Designing a minibinder against a putative zona occludens toxin

An arginine projects from a helix of the target, a putative zona occludens toxin from Pseudomonadota, and the starting 86-residue minibinder surrounds it with acidic and aromatic side chains. Elsewhere, a binder strand pairs with a strand of the target. All the complexes here are computer models, and the binding outcomes drawn from them are predictions, not measurements.

Target sequence, possibly one domain of the protein: MAIKYHHGAPGSFKTSGAIADDLPKAVKAGRLVITNIRGISPLRVRDVFRKVHKIEAPESFHIEVFNDENPEDYEKLRRFYHWAPKGAMFFFDEVYNLWDPDQKEFSELDYPGGREAAERDGREPTLRSAFAKHRHYNWDFIIAAQNMCAGSAET

Starting binder: MTVKERLLEYLEKSGRSTVTVSDLIDLYESDEDVYEIDNIEELYDVLESGNFKEKVKKMSDDDVEDLMFILKRGLGYSGNDIIDLN

In silico complex, binder last:
Amino acid sequence: MAIKYHHGAPGSFKTSGAIADDLPKAVKAGRLVITNIRGISPLRVRDVFRKVHKIEAPESFHIEVFNDENPEDYEKLRRFYHWAPKGAMFFFDEVYNLWDPDQKEFSELDYPGGREAAERDGREPTLRSAFAKHRHYNWDFIIAAQNMCAGSAET
Amino acid sequence: MTVKERLLEYLEKSGRSTVTVSDLIDLYESDEDVYEIDNIEELYDVLESGNFKEKVKKMSDDDVEDLMFILKRGLGYSGNDIIDLN
Repeated sequence: MAIKYHHGAPGSFKTSGAIADDLPKAVKAGRLVITNIRGISPLRVRDVFRKVHKIEAPESFHIEVFNDENPEDYEKLRRFYHWAPKGAMFFFDEVYNLWDPDQKEFSELDYPGGREAAERDGREPTLRSAFAKHRHYNWDFIIAAQNMCAGSAET
Repeated sequence: MTVKERLLEYLEKSGRSTVTVSDLIDLYESDEDVYEIDNIEELYDVLESGNFKEKVKKMSDDDVEDLMFILKRGLGYSGNDIIDLN
């Protein structure tokens, strides 16, 4: 699985669908989860998994929760491909807040030192290349977003 | 009409050698369903390797929908980005 989108009208509980359908896969596989989804607690997830699925999550399973209302977390999350370990599984909520399609360009997010530095460090130089080549890093993305047209025509 | 049909109709009428992402993003209508895309690198290659119109003609409707979804959701593309049709 590479990129999976949960989208629809506001209030359609896309985040609950991503949690119900896809988070158990990450738990069972013992993956590092990186997310901005609110209300997720590693302990609560392990407890629910134990009670619902009747097995203990692997000790390797871990969740890093980012608060994208915090400017430091927001900027770090937008630059996930600079720092995220191979094998991470990402659960992005409100993806338009992270990467606005109406933005003129994303070069502000380029890897520090450019392409040469990225190649030396084993990283992707741009946001575009990070999404394009996510399989090279064993990254999977579960994305929840409202069904809003960025840059829609007013005609 | 399918997204593929809308895209090909637009590209045929344009007569241009390039288009911007902004030219294309309204051709795709968002829906409420889950999308699962497992050929991302191939889709990005279609967008960046030229011959876009000819490549789109050979793609399935589902792959074209996924490609348009990538552009509309800003997964590394902005409205100013240029796509070579030839």

Each round mutates the template, meaning the best binder so far.

1. What happens on changing glutamate 32 to glutamine, phenylalanine 69 to serine, leucine 75 to lysine and aspartate 81 to phenylalanine? In that order, the originals graze target His7, pack against Tyr5, pack against Phe131 and form a salt bridge with Arg128. Predicted binding is far weaker, and the template stays. No reliable pose emerges; losing hydrophobic packing and a charge pair together may be responsible.

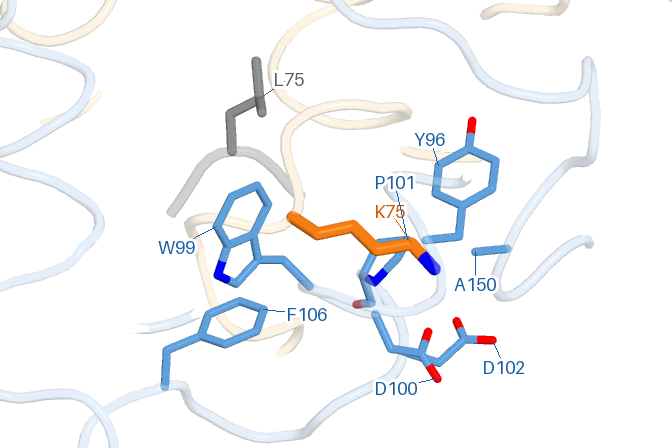
Leucine 75 to lysine is overlaid on the template's pose near target Tyr96, Trp99 and Phe106, with the old side chain gray, the new one orange and target residues blue. These views use one predicted model apiece and draw its polar contacts as dashes; only those that persist from model to model count as bonds in the text.

2. How does the binder fare with aspartate 33 to methionine, tyrosine 35 to phenylalanine, phenylalanine 69 to serine and glycine 76 to glutamine? Asp33 brushes target Tyr5 and His7, both rings rest on Tyr5, and the backbones of Tyr35 and Gly76 hydrogen-bond to Tyr5 and Arg128, respectively. The variant ranks far lower and is dropped. It cannot be placed with confidence. Serine 69 recurs from round 1, which makes it a suspect without isolating it.

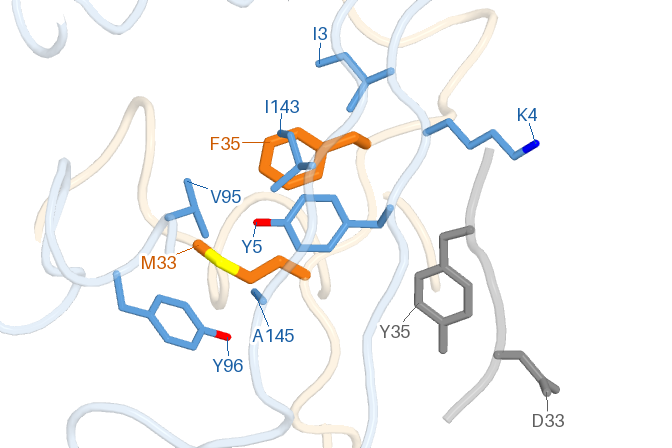
Tyrosine 35 to phenylalanine and aspartate 33 to methionine are overlaid on the template's pose near target Ile3, Lys4 and Tyr5.

3. What does valine 34 to threonine do on the binder's pairing strand, where the valine packs against target Lys4 and His6? It is predicted to diminish binding and is not kept. Threonine holds the Lys4 contact but loses His6, so trading a methyl for a hydroxyl may cost useful packing in this template.

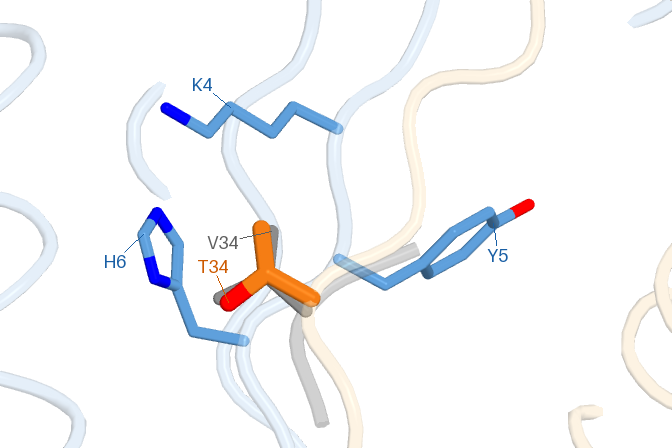
Valine 34 to threonine is shown with target Lys4, Tyr5 and His6.

4. Binder Tyr35 pairs its backbone with target Tyr5 and packs against it, so what follows from tyrosine 35 to phenylalanine alone? Predicted binding is weaker, and tyrosine stays. Phenylalanine retains both interactions, so the contacts do not explain the result. Perhaps this strand position prefers a polar tip.

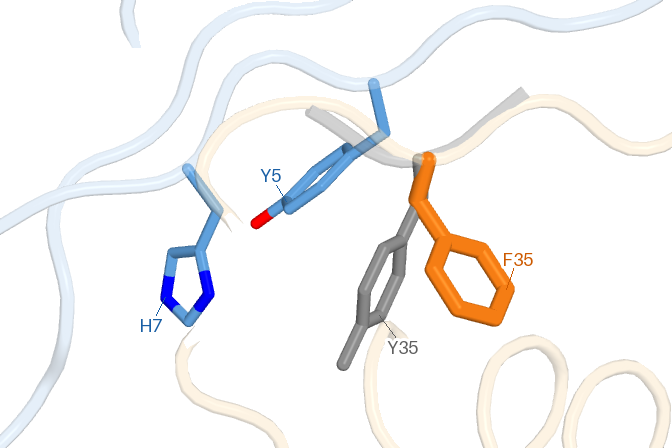
Tyrosine 35 to phenylalanine appears beside target Tyr5 and His7.

5. What comes of pairing tyrosine 44 to phenylalanine with leucine 75 to phenylalanine? The helical Tyr44 lies against target Arg128, Phe131 and Ala132, while Leu75 reaches Phe131 from a loop. The pair ranks far lower and is discarded. Phe44 loses Phe131, and Phe75 adds target Tyr5. Binder Ile40 also leaves target His134, while binder Glu41 gains a salt bridge to Lys133. The missing hydroxyl or the added bulk may disturb the fit around Phe131.

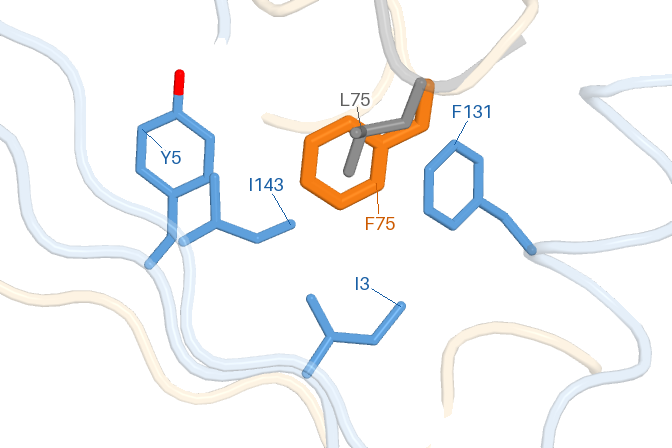
Leucine 75 to phenylalanine is drawn among target Ile3, Tyr5, Phe131 and Ile143.

6. How do glutamate 41 to isoleucine and arginine 73 to methionine, both in helices, affect the design? Glu41 skims target Ala132, Lys133 and His136; Arg73 packs against Tyr5 and Tyr96 and hydrogen-bonds to Tyr96 and the Met148 backbone. Together they are predicted to diminish binding sharply, leaving the template unchanged. Without a dependable pose, the effects of removing each charge cannot be separated.

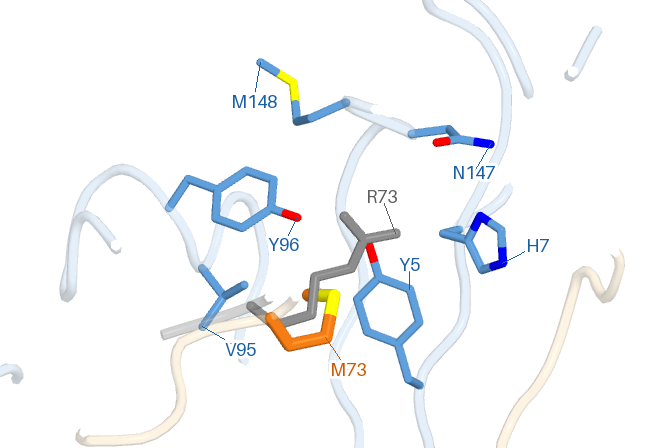
Arginine 73 to methionine is shown near target Tyr5, Tyr96 and Met148.

7. What about glutamate 41 to valine with serine 78 to aspartate? Glu41 sits at the edge of the target helix carrying Lys133, and Ser78, in a loop, touches target Lys104 and hydrogen-bonds to its backbone. Predicted binding is much weaker, so neither is kept. The pose is uncertain. As in round 6, a branched hydrophobic residue at 41 may suit its polar surroundings poorly, though aspartate also lacks serine's hydrogen-bond donor.

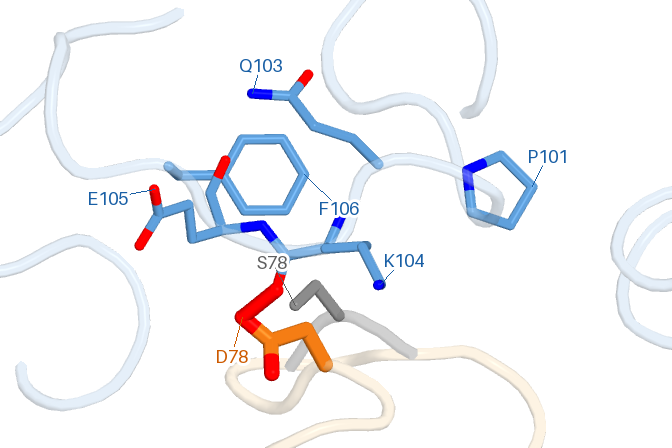
Serine 78 to aspartate appears beside target Gln103, Lys104 and Glu105.

8. Does it matter if the strand residue resting against target Met1 is shortened, glutamate 36 to aspartate? The variant ranks lower, and glutamate remains. Asp36 packs against target Lys4 instead, and binder Glu32 gains a backbone hydrogen bond to His7. Aspartate's shorter reach and poorer fit to strands may outweigh that gain.

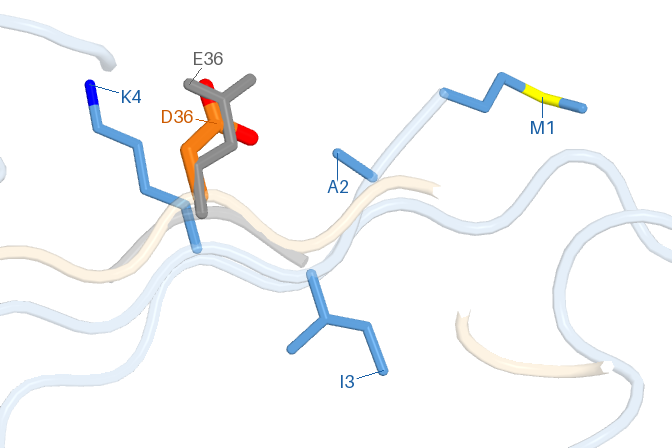
Glutamate 36 to aspartate is drawn with target Met1, Ala2, Ile3 and Lys4.

9. What results when one loop takes glycine 74 to tryptophan, glycine 76 to tyrosine, tyrosine 77 to tryptophan and serine 78 to asparagine? Gly74 lightly meets target Trp99, Pro101 and Phe106, Gly76 and Tyr77 engage Arg128, and Ser78 holds Lys104. Predicted binding is far weaker, and the set is dropped. No trustworthy pose is found; large rings replacing glycines plausibly crowd the loop or prevent its turns.

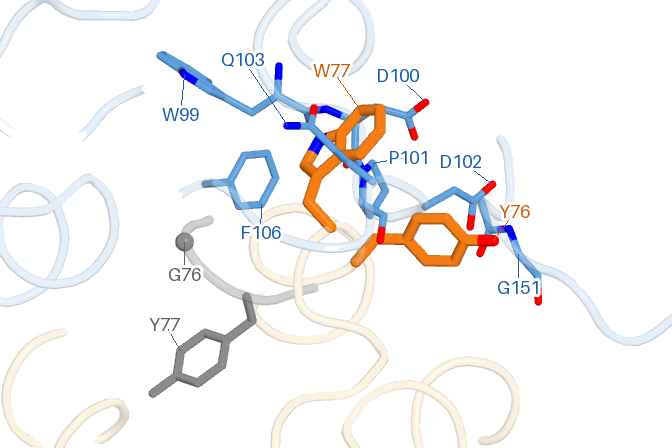
Glycine 76 to tyrosine and tyrosine 77 to tryptophan are overlaid on the template's pose near target Trp99, Pro101 and Phe106.

10. How does the design respond to aspartate 31 to histidine, glutamate 36 to leucine, isoleucine 37 to methionine and aspartate 38 to tyrosine? Asp31 has no lasting target contact, Glu36 touches target Met1, and the Ile37 and Asp38 backbones bond to Ile3 and Arg135, respectively. It ranks lower, so the template stands. The pose shifts: Leu36 and Met37 merely graze target Phe141, Tyr38 has no stable partner, and binder Val34 and Tyr35 lose their strand packing and pairing. New contacts from binder Asp33 to target Lys14 and binder Asn39 to target Arg135 apparently fail to compensate.

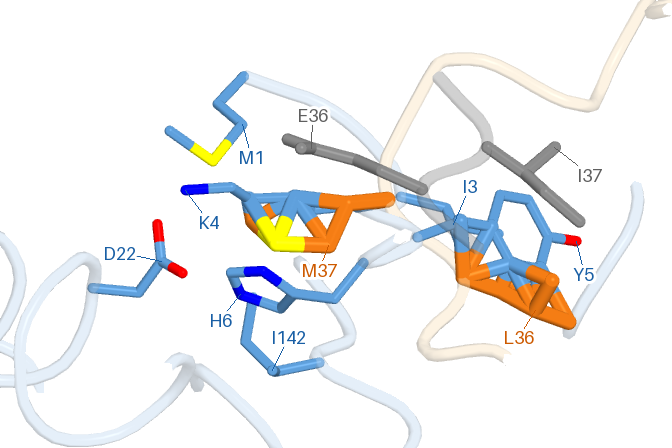
Isoleucine 37 to methionine and glutamate 36 to leucine are shown near target Met1, Ile3 and Ile142, with the old binder overlaid on the new pose.

11. What is the effect of aspartate 31 to threonine, tyrosine 35 to glutamine, arginine 73 to methionine and tyrosine 77 to phenylalanine? Asp31 makes no steady contact, Tyr35 meets target Tyr5, Arg73 engages Tyr5, Tyr96 and Met148, and Tyr77 leans on Arg128. The set is predicted to boost binding and becomes the template. Thr31 stays free, Gln35 keeps the backbone pairing, Met73 keeps only the Tyr5 packing, and Phe77 still covers Arg128. Binder Leu75 gains target Ile143 and binder Glu41 bridges to Lys133, although binder Ile40 loses His134. Better hydrophobic packing may contribute, but no single mutation earns the credit. Since Met73 is tolerated here, suspicion for round 6 shifts toward Ile41.

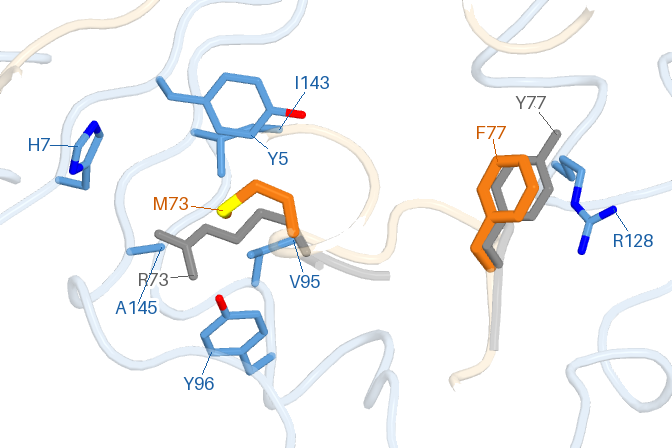
Arginine 73 to methionine and tyrosine 77 to phenylalanine appear with target Tyr5, Tyr96, Arg128 and Ile143.

12. Where do phenylalanine 52 to leucine and glycine 79 to leucine lead? The helical Phe52 has no regular target partner, while Gly79 shares a backbone hydrogen bond with target Pro101. Predicted binding is stronger, and both mutations carry forward. Leu79 keeps that bond and adds packing against Pro101 and Asp102, a plausible source of the gain, though Leu52 could act indirectly. Binder Ile40 regains target His134, binder Glu41 trades its Lys133 bridge for a hydrogen bond to His136, and binder Ser78 loses a bond to Gln103.

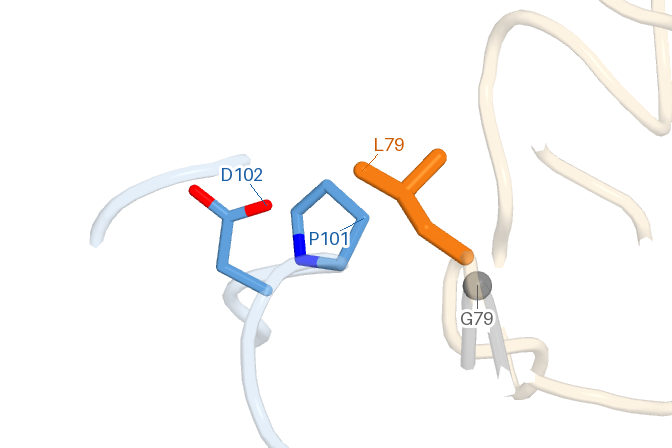
Glycine 79 to leucine is drawn beside target Pro101 and Asp102.

13. What does glutamate 48 to serine do, given that this helical glutamate forms a salt bridge with target Arg128? The variant ranks lower and is set aside. Ser48 makes no lasting target contact, so the lost charge pair is the likely cause. Elsewhere, binder Ser78 recovers its bond to target Gln103, and binder Lys72 loses a backbone bond to Tyr96.

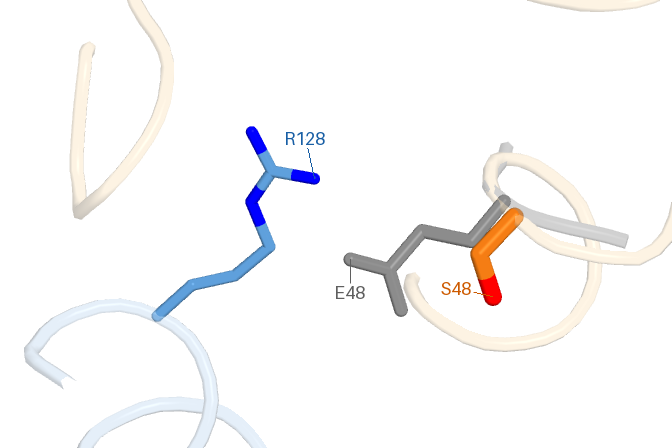
Glutamate 48 to serine is shown with target Arg128.

14. Binder Ile40 packs from its helix against target Ile3, Ala132 and His134, so what follows from isoleucine 40 to alanine? The mutation is predicted to boost binding and joins the template. Ala40 only brushes those residues and Phe131. However, binder Glu41 exchanges packing on Ala132 for a backbone hydrogen bond to it and now rests against Lys133, while binder Glu48 adds packing against Arg128. A smaller side chain probably lets the helix settle closer.

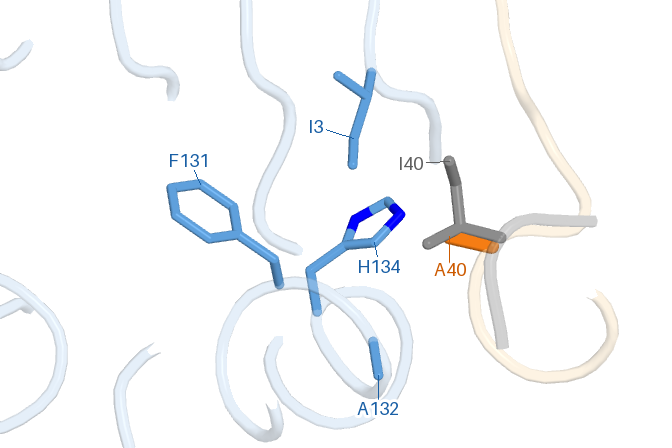
Isoleucine 40 to alanine appears among target Ile3, Phe131, Ala132 and His134.

15. How does valine 34 to threonine fare alongside aspartate 81 to glutamate? Val34 contacts target Lys4 and His6, and Asp81 pairs its charge with Arg128. Predicted binding is weaker, and neither is adopted. Thr34 retains only His6, while Glu81 preserves the salt bridge. Reduced strand packing or a less comfortable fit of the longer acid could be responsible.

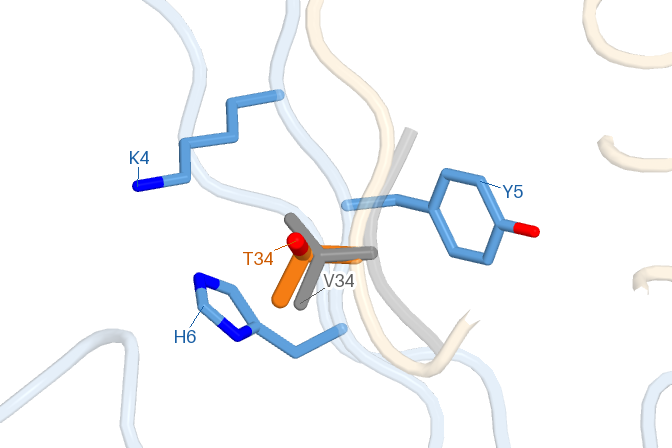
Valine 34 to threonine is drawn against target Lys4, Tyr5 and His6.

16. What happens with glutamate 48 to arginine, where the glutamate both packs against target Arg128 and bridges to it? The swap is predicted to diminish binding, so Glu48 stays. Arg48 finds no stable target partner. Like charges may repel, and together with round 13 this suggests that the acid itself matters.

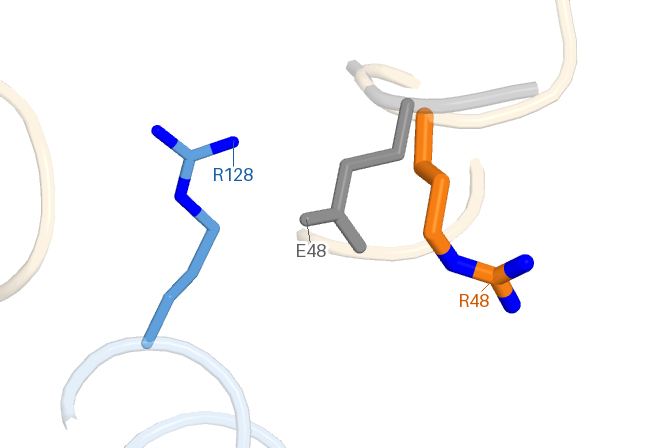
Glutamate 48 to arginine appears with target Arg128.

17. Does glutamate 32 to proline alter the ranking, when this loop residue makes a backbone hydrogen bond to target His7? Predicted binding is about the same, and the template is retained. Pro32 only grazes His7, suggesting that the bond contributes little or that a stiffer loop offsets its loss.

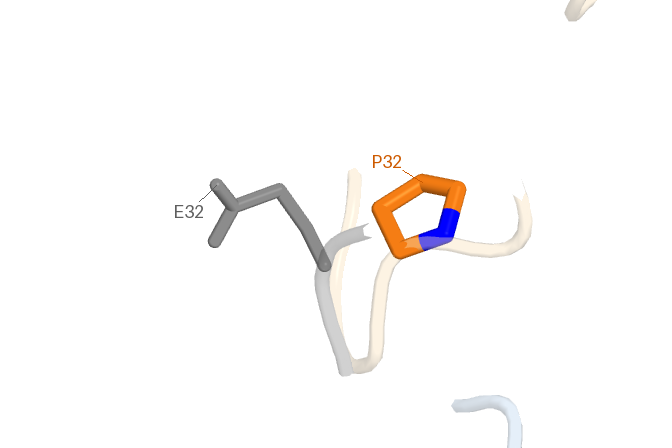
Glutamate 32 to proline is shown with no target residue near enough to draw.

18. What does valine 34 to threonine do alone in the present template, where valine still lies against target Lys4 and His6? It ranks about level, and valine remains. Thr34 keeps His6, whereas in round 3 it keeps Lys4, so its cost seems to depend on context. By inference, Glu81 is the likelier cause of the drop in round 15.

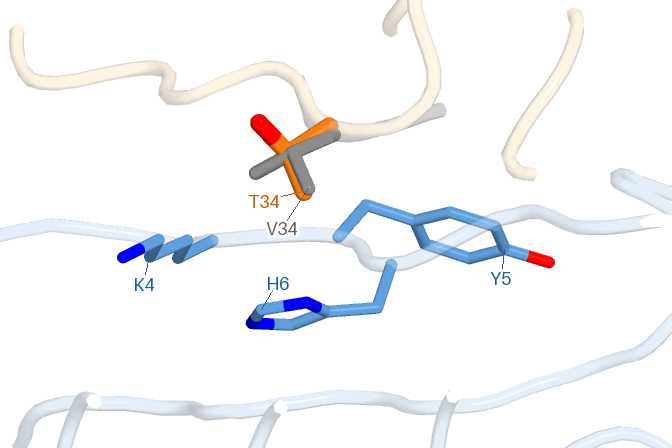
Valine 34 to threonine appears next to target Lys4, Tyr5 and His6.

The best design overall is the template from round 14, which ranks far higher than the start and has a confidently predicted interface. It carries Thr31, Gln35, Ala40, Leu52, Met73, Phe77 and Leu79.

Final binder: MTVKERLLEYLEKSGRSTVTVSDLIDLYESTEDVQEIDNAEELYDVLESGNLKEKVKKMSDDDVEDLMFILKMGLGFSLNDIIDLN

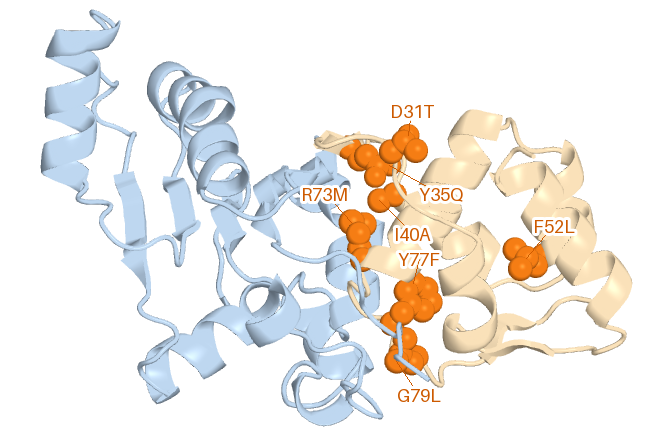
The whole final complex shows the target in pale blue and the binder in pale orange, with side chains that differ from the start as orange spheres.

The predictions favor a binder that surrounds target Arg128 with acids, Glu48 and Asp81, and aromatic rings, Tyr44 and Phe77. They also favor backbone pairing of binder positions 35 and 37 with target Tyr5 and Ile3, supported by valine at 34, a polar-tipped residue at 35 and glutamate at 36. Hydrophobic side chains at binder positions 69, 73 and 75 cover target Tyr5, Phe131, Ile143 and Met148, while leucine at 79 reaches Pro101 and Asp102. Against the target helix, the models prefer a small residue at binder position 40 and, less certainly, glutamate at 41.

The predictions argue against removing the acid at 48, shortening the one at 36 or disrupting the strand pairing. On evidence from combined mutations only, they also disfavor serine at 69, branched hydrophobic residues at 41, lysine or phenylalanine at 75, and large replacements for the loop glycines at 74 and 76.